Researcher: The target is a DUF732 domain-containing protein from Acidimicrobiales, and the binder is a nanobody.
Target sequence: MTFRSLVLATVLVGGVLAGCGGDDRPSDAAWSVIWDGERGLVPTEAELTAGGRDLCDELVGLYRERFDDLMPTPSEGLDDAVDAWTEQAEQIAFECPTDPEILAAEYEALRRLEAEIDAGLAAG
Starting nanobody, numbered sequentially along the chain: DVQLQESGGGLVQAGGSLRLSCAASGSLSSFAVTGWWRQAPGKEREFVARIDKGGKTALADSVKGRFTISIDSAENTLALQMNRLKPEDTAVYYCFARRSDDYWGQGTQVTVSS

Predicted starting complex, target first:
Amino acid sequence: MTFRSLVLATVLVGGVLAGCGGDDRPSDAAWSVIWDGERGLVPTEAELTAGGRDLCDELVGLYRERFDDLMPTPSEGLDDAVDAWTEQAEQIAFECPTDPEILAAEYEALRRLEAEIDAGLAAG
Amino acid sequence: DVQLQESGGGLVQAGGSLRLSCAASGSLSSFAVTGWWRQAPGKEREFVARIDKGGKTALADSVKGRFTISIDSAENTLALQMNRLKPEDTAVYYCFARRSDDYWGQGTQVTVSS
């Protein structure tokens, strides 16, 4: 069981901002830990191919359970990229493509979004 | 740096069982996913099984129904129970752990004789 995915993050996602003069966005460092943990849930192409439909079905549920932890991001500039990355990962699991060229193209799109997110963190 | 060490490999007759273990120098619970890959001589490394930090598991189609993956949190070890072994399961088995990058063990040989 990981402490970062525990109840605290889930409880805060649905909450209202409470702070006078506070910002509800996490720091780059705090968010980076969350990002590393949640992005690591996504299998490689080889893992997805070998695990097949059963793995895809598990991922749909897993992503729905876990990816809410990625919001809010450290900055508005990262929100769109993280939303797009999340949607791409979920689309791959839902479609569960078996054609290797289609799968490779879908993963290339996913990795490009990861690079965009990583670049946005470095610039911060 | 995380260090992973596999154990439990060896020679077994077809139909037999083996249990592989992977010990980690850091907490396995800190990783998004841990699991096993294998590489037979002359072949590319292939996925065998994974377990995520929520405890959900997935196995390659070729081993479903025969292999089981688990974590012992008290011992901080990852295990692969391999039943009804076939000669095709002969390979070096590698433990892996994943955050943003993969960490790999050095491998343990499993040989299944007919």
The complexes discussed here are modelled, and how well each mutant binds is judged from those models, not measured.

Researcher: Take the double mutant Ala58Lys and Arg99Lys, in CDR2 and CDR3. Should it be considered a gain-of-binding variant?

Modeller: No, it is predicted to lose binding by a wide margin, so the starting design remains the incumbent. There, Ala58 packs against target Leu55, while Arg99 only grazes target Asp36 and Gly40. The mutant has no reliable modelled pose, so its new contacts can't be read. One inference is that lysine's charged end suits Leu55 poorly, but the two mutations can't be separated.

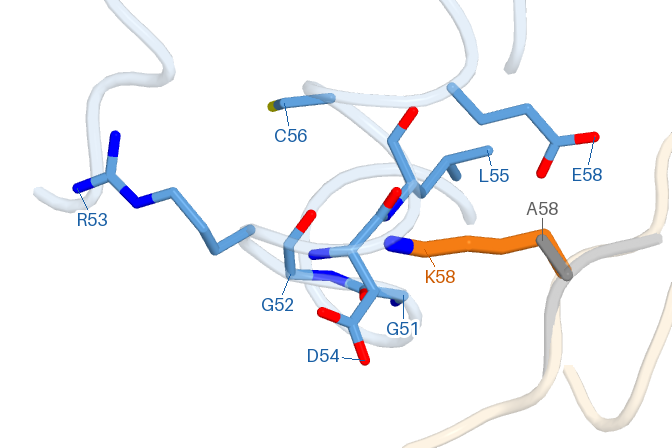
Ala58Lys laid onto the earlier design's pose, near target Asp54, Leu55 and Glu58; the old side chain is gray, the new one orange and the target's residues blue. Here and below, any dashes link polar atoms that lie close in one sampled model; the text goes by what most predictions agree on, which may be fewer bonds.

Researcher: Next is a CDR2 pair, Arg50Lys with Leu59Glu. Is this mutant a stronger or weaker binder than the incumbent?

Modeller: Much weaker, by prediction, and the incumbent stands. Its Arg50 makes a side-chain hydrogen bond to the backbone of target Leu41 and a salt bridge with target Glu47. Leu59 lies at the edge, lightly touching target Ala50 and Gly51. Lysine keeps the positive charge, but Glu59 swaps a greasy side chain for a negative one, which may be part of the cost. The model isn't dependable enough to say which mutation does the harm.

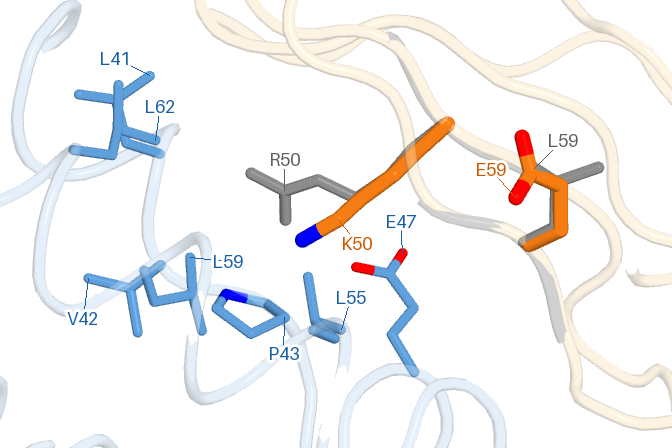
Arg50Lys and Leu59Glu laid onto the earlier design's pose, with target Leu41, Glu47 and Leu55 among the residues drawn.

Researcher: Now a single mutation in CDR1, Ala32Gly. Does it improve binding to the target?

Modeller: No, the prediction is that it makes binding worse, and Ala32 stays. In the incumbent, Ala32 packs on target Gly40 and Leu41. Glycine has no side chain to fill that space, a plausible reason for the loss, though the mutant's own pose is too uncertain to confirm it.

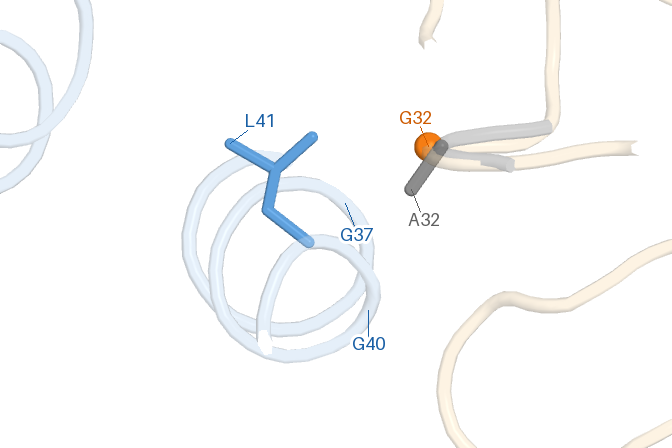
Ala32Gly beside target Gly37, Gly40 and Leu41.

Researcher: Back to position 50, this time with an aromatic: Arg50Phe. Say what it does to the interaction with the target.

Modeller: It is expected to loosen the interaction greatly, so Arg50 is kept. Phenylalanine carries no charge and can't replace the salt bridge with target Glu47 or the side-chain hydrogen bond to Leu41's backbone. That loss probably matters, although no trustworthy pose shows where Phe50 would go.

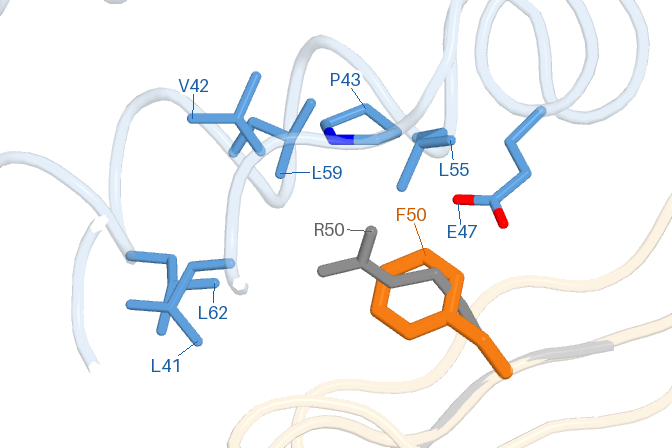
Arg50Phe laid onto the earlier design's pose, with target Leu41, Glu47 and Leu55 among the residues drawn.

Researcher: Consider Ala32Gly again, now joined by Ala58Tyr. Should this double mutant be considered a gain-of-binding variant?

Modeller: No, it is predicted to lose binding heavily, and the incumbent is unchanged. Ala32's packing on target Gly40 and Leu41 and Ala58's packing on target Leu55 are both put at risk. Ala32Gly alone was already predicted to be harmful here. What Tyr58 adds is unclear, because the modelled placement is unreliable.

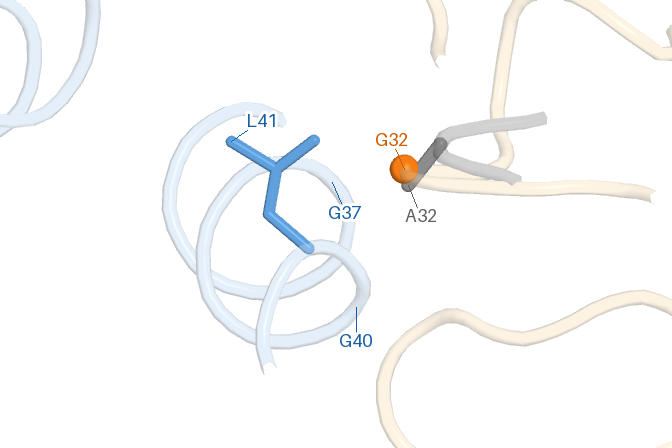
Ala32Gly, from the double mutant with Ala58Tyr, beside target Gly37, Gly40 and Leu41.

Researcher: The next mutant combines Leu59Ile in CDR2 with Arg98Tyr in CDR3. Is it stronger or weaker than the incumbent?

Modeller: Far weaker, according to the prediction, so neither mutation is carried forward. Arg98 packs on target Gly40 and forms a salt bridge with target Glu47. Tyrosine has no positive charge to keep that bridge, a likely contributor. Leu59Ile is a modest change at a lightly touching residue, but its share can't be isolated, and the mutant's contacts can't be read with confidence.

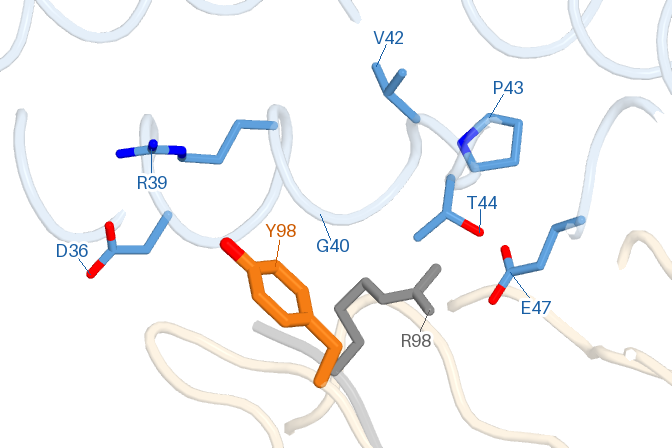
Arg98Tyr laid onto the earlier design's pose, with target Asp36, Gly40 and Glu47 among the residues drawn.

Researcher: What about Arg98His on its own? Does it improve binding to the target?

Modeller: No, it is predicted to make binding much worse, and Arg98 remains. Histidine is shorter than arginine and mostly uncharged at neutral pH, so it is probably a poor partner for target Glu47. The model offers no settled position for His98.

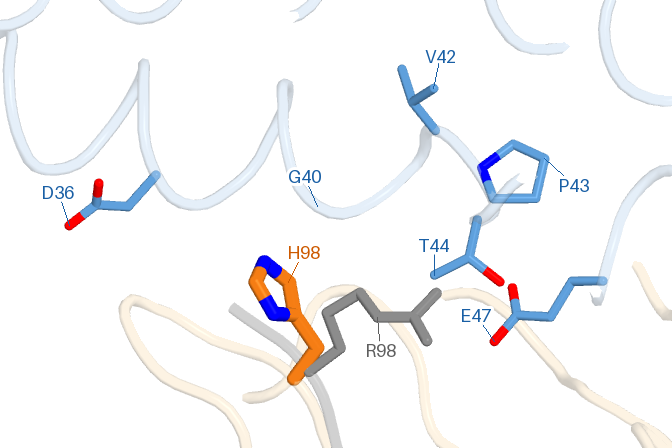
Arg98His laid onto the earlier design's pose, with target Gly40, Pro43 and Glu47 among the residues drawn.

Researcher: Position 50 once more, with an aliphatic side chain: Arg50Leu. Say what it does to the interaction.

Modeller: It loosens the interaction, by prediction, and the incumbent keeps Arg50. Leucine, like phenylalanine, is greasy and uncharged, so the salt bridge with target Glu47 has no replacement. That is the simplest inference; the mutant's pose is too doubtful to add more.

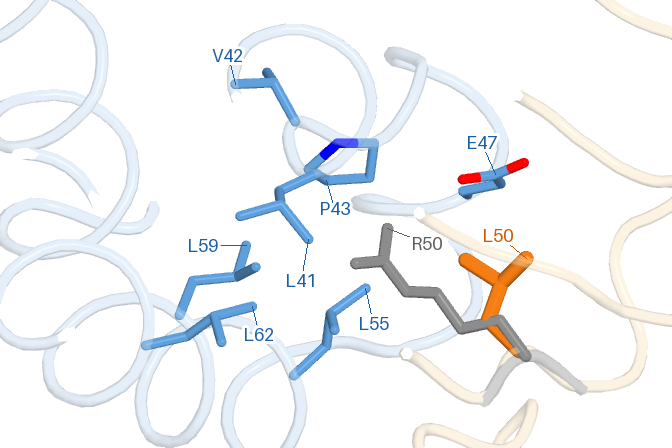
Arg50Leu laid onto the earlier design's pose, with target Leu41, Glu47 and Leu55 among the residues drawn.

Researcher: Now Ala58Phe in CDR2 together with Asp102Glu in CDR3. Should this be considered a gain-of-binding variant?

Modeller: Yes, it is predicted to gain binding by a large margin. The double mutant becomes the incumbent, carrying Phe58 and Glu102 forward. Ala58 reached only target Leu55; Phe58 packs on Gly51, Asp54 and Leu55. Asp102 had no steady contact, whereas Glu102 sits near target Glu47, a like charge that offers no obvious benefit. The larger aromatic surface may therefore help most, but this pair alone doesn't prove it.

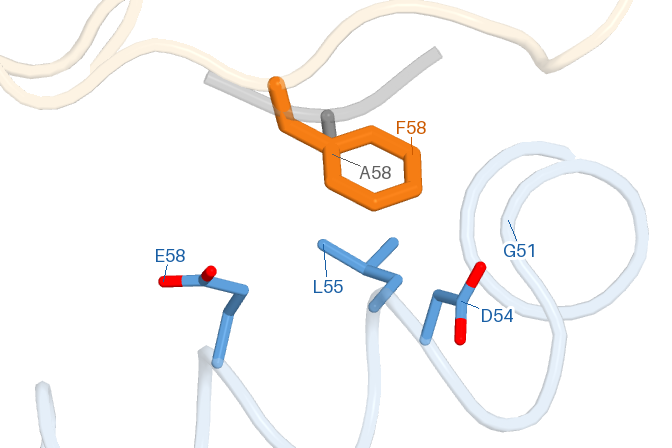
Ala58Phe near target Gly51, Asp54, Leu55 and Glu58.

Researcher: With Phe58 in place, try Phe58Leu. Is this mutant a stronger or weaker binder than the incumbent?

Modeller: Much weaker, as predicted, so Phe58 stays. Leucine still packs on target Leu55 but loses Gly51 and Asp54. Its smaller, non-aromatic side chain probably covers too little of this patch. Since only this residue changes, the comparison supports Phe58 directly.

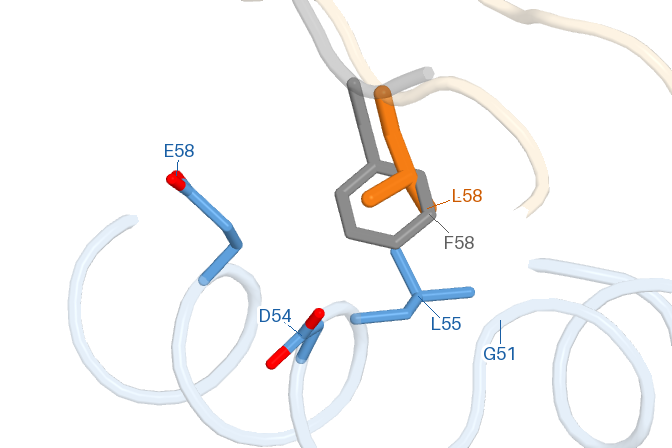
Phe58Leu near target Gly51, Asp54, Leu55 and Glu58.

Researcher: Revisit Ala32Gly, now in the incumbent with Phe58 and Glu102. Does it improve binding to the target?

Modeller: Yes, the prediction now favors it, and Gly32 joins the incumbent. Ala32 packed on target Gly37, Gly40 and Leu41; Gly32 instead makes a backbone-to-backbone hydrogen bond with Gly37. Elsewhere, Phe58 also reaches target Glu58, and Lys56 forms a salt bridge with target Glu65. The same mutation was unfavorable in the starting design, so its value seems to depend on its surroundings.

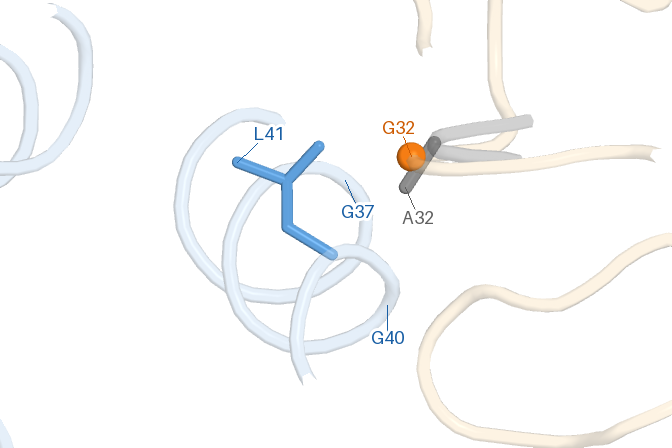
Ala32Gly beside target Gly37, Gly40 and Leu41, in the design carrying Phe58 and Glu102.

Researcher: The neighboring CDR1 residue is next: Val33Ile. Say what this mutation does to the interaction with the target.

Modeller: It is predicted to loosen the interaction severely, and Val33 is retained. Val33 barely meets target Gly40, while the larger Ile33 packs on it. That extra contact would not suggest a loss, so the listed contacts don't explain the result.

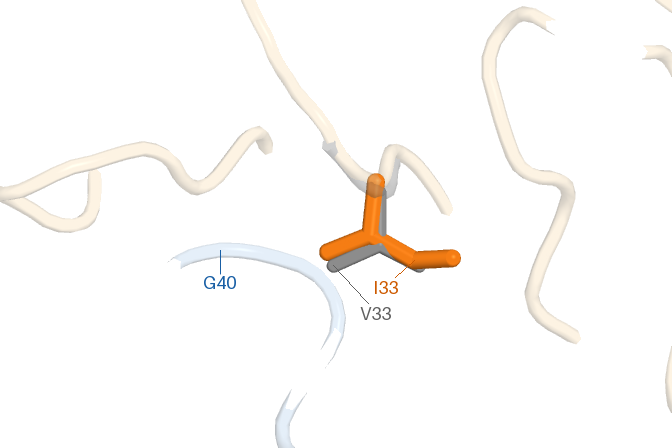
Val33Ile beside target Gly40.

Researcher: Then a CDR2 pair, Asp52Ser with Phe58Leu. Should this mutant be considered a gain-of-binding variant?

Modeller: No, it is predicted to lose binding by a wide margin; the incumbent keeps Asp52 and Phe58. Ser52 still packs on target Leu62, as Asp52 did. Leu58 keeps target Leu55 but loses Glu58, and the binder's Phe47 no longer packs on target Glu47 or Ala50. Losing the aromatic at 58 is a likely factor, since Phe58Leu alone was also unfavorable, but the effect of Asp52Ser remains unresolved.

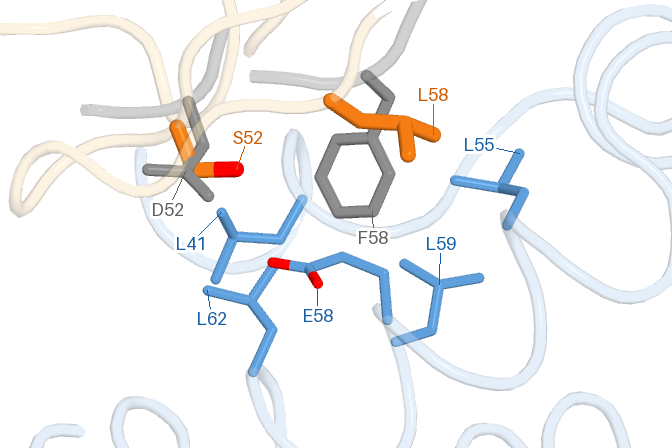
Asp52Ser and Phe58Leu, with target Leu55, Glu58 and Leu62 among the residues drawn.

Researcher: Try Arg50His in the incumbent. Is it a stronger or weaker binder?

Modeller: Considerably weaker, in the model's estimate, so Arg50 stays. His50 only brushes target Glu47 and Leu55, losing both the salt bridge and the side-chain hydrogen bond to Leu41's backbone. Histidine's shorter, mostly neutral side chain is a reasonable explanation. A new contact between Lys56 and target Glu58 doesn't make up for it.

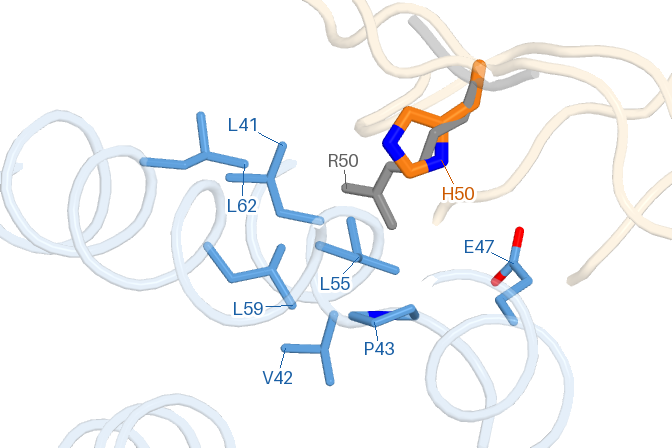
Arg50His, with target Leu41, Glu47 and Leu55 among the residues drawn.

Researcher: Next, Phe58Lys is paired with Arg99His. Does this mutant improve binding to the target?

Modeller: No, binding is predicted to become much worse, and both original residues stay. In the incumbent, Phe58 packs on target Leu55 and Glu58, and Arg99 packs on target Asp36. Lysine gives up the aromatic surface, a probable cost. His99 may contribute too; the uncertain pose leaves the two effects entangled.

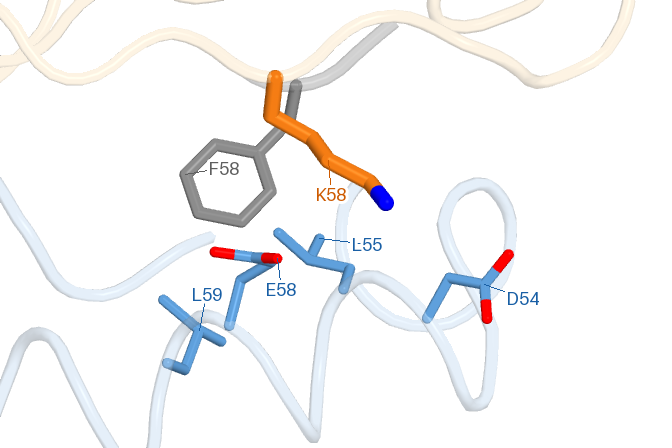
Phe58Lys near target Asp54, Leu55, Glu58 and Leu59.

Researcher: Now three mutations together: Thr34Val in CDR1, with Gly54Tyr and Lys56Asn in CDR2. Say what this mutant does to the interaction.

Modeller: It tightens the interaction, by prediction, and Val34, Tyr54 and Asn56 all enter the incumbent. Gly54 had no steady contact; Tyr54 hydrogen-bonds to target Glu38 and packs on Glu38, Leu41 and Arg66. Asn56 gives up Lys56's salt bridge with target Glu65, and position 34 stays out of steady contact. Tyrosine's added aromatic and polar surface is the most visible possible benefit, though the gain belongs to the set.

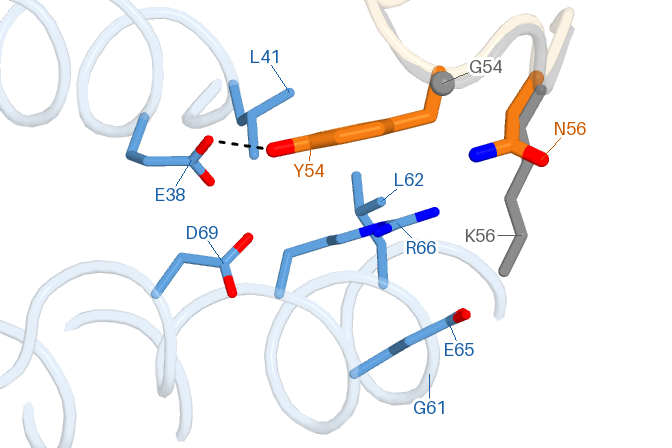
Gly54Tyr and Lys56Asn, with target Glu38, Leu41, Glu65 and Arg66 among the residues drawn.

Researcher: Test position 58 with a polar residue: Phe58Gln. Should it be considered a gain-of-binding variant?

Modeller: No, a large loss of binding is predicted, and Phe58 remains. Phe58 packs on target Gly51, Asp54, Leu55 and Glu58; Gln58 keeps only Leu55. A polar, non-aromatic side chain probably suits this patch less well. New packing by Arg50 and Phe96 doesn't rescue the mutant.

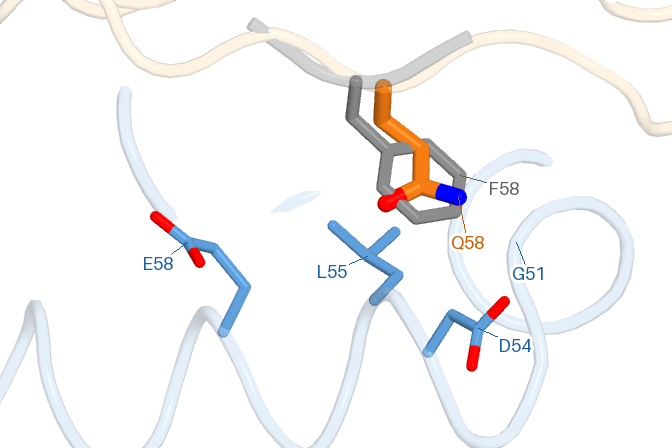
Phe58Gln near target Gly51, Asp54, Leu55 and Glu58.

Researcher: Finally, Tyr54Arg is combined with Glu102Asp. Is this mutant stronger or weaker than the incumbent?

Modeller: Much weaker, the prediction says, so Tyr54 and Glu102 stay. Arg54 forms salt bridges with target Glu65 and Asp69 but loses Glu38 and Leu41, and its positive charge sits near target Arg66. That repulsion may offset some of the gain. Asp102 barely meets target Thr44, and its separate effect is unknown.

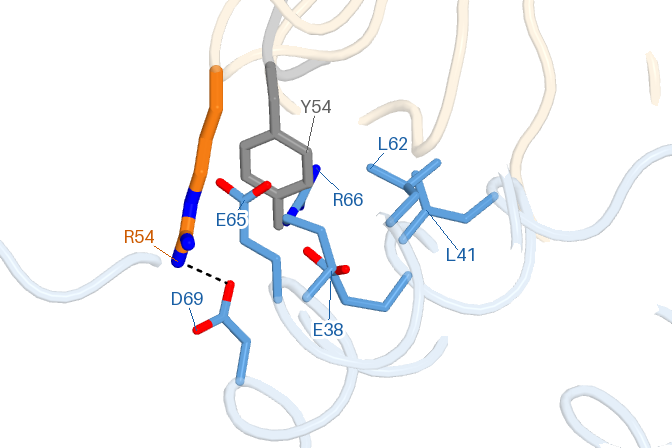
Tyr54Arg, with target Glu38, Glu65, Arg66 and Asp69 among the residues drawn.

Researcher: Which design finishes as the overall best?

Modeller: The one combining Gly32, Val34, Tyr54, Asn56, Phe58 and Glu102, predicted to bind far better than the starting design.
Final nanobody: DVQLQESGGGLVQAGGSLRLSCAASGSLSSFGVVGWWRQAPGKEREFVARIDKYGNTFLADSVKGRFTISIDSAENTLALQMNRLKPEDTAVYYCFARRSDEYWGQGTQVTVSS

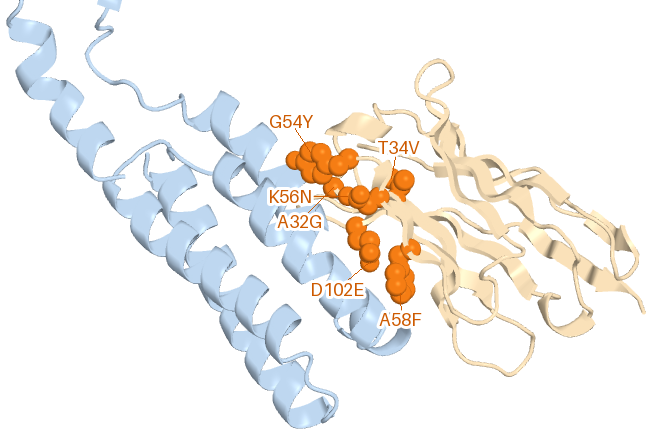
The whole final complex, with the target pale blue, the binder pale orange and the side chains that differ from the start shown as orange spheres.

Researcher: What does this target want from a binder?

Modeller: The predictions favor a mix of positive charge and aromatic surface. Arg50 and Arg98 both pair with target Glu47. At 50, Phe, Leu and His each fare worse alone, and Lys fails alongside Leu59Glu; at 98, His fails alone and Tyr in a pair. Keeping arginine at both is the safest reading.

Position 58 wants phenylalanine, spread over Gly51, Asp54, Leu55 and Glu58 of the target. Leu and Gln are poor replacements on their own; Lys and Tyr appear only in losing combinations, so they are less clearly judged. Tyr54 looks useful against Glu38, Leu41 and Arg66, but its gain came with two other mutations, and its replacement by Arg was also tested in a pair.

In CDR1, keep Val33 rather than Ile, and treat Gly32 as favorable only in the later setting, not as a general rule. Lys53 and Lys64 form salt bridges with target Glu38 and Asp54, while Trp37 and Phe47 pack around target Glu47; these four are sensible to preserve, though none was tested. Above all, avoid giving up the arginines' charge or Phe58's aromatic surface, and don't assume that one extra contact means better binding.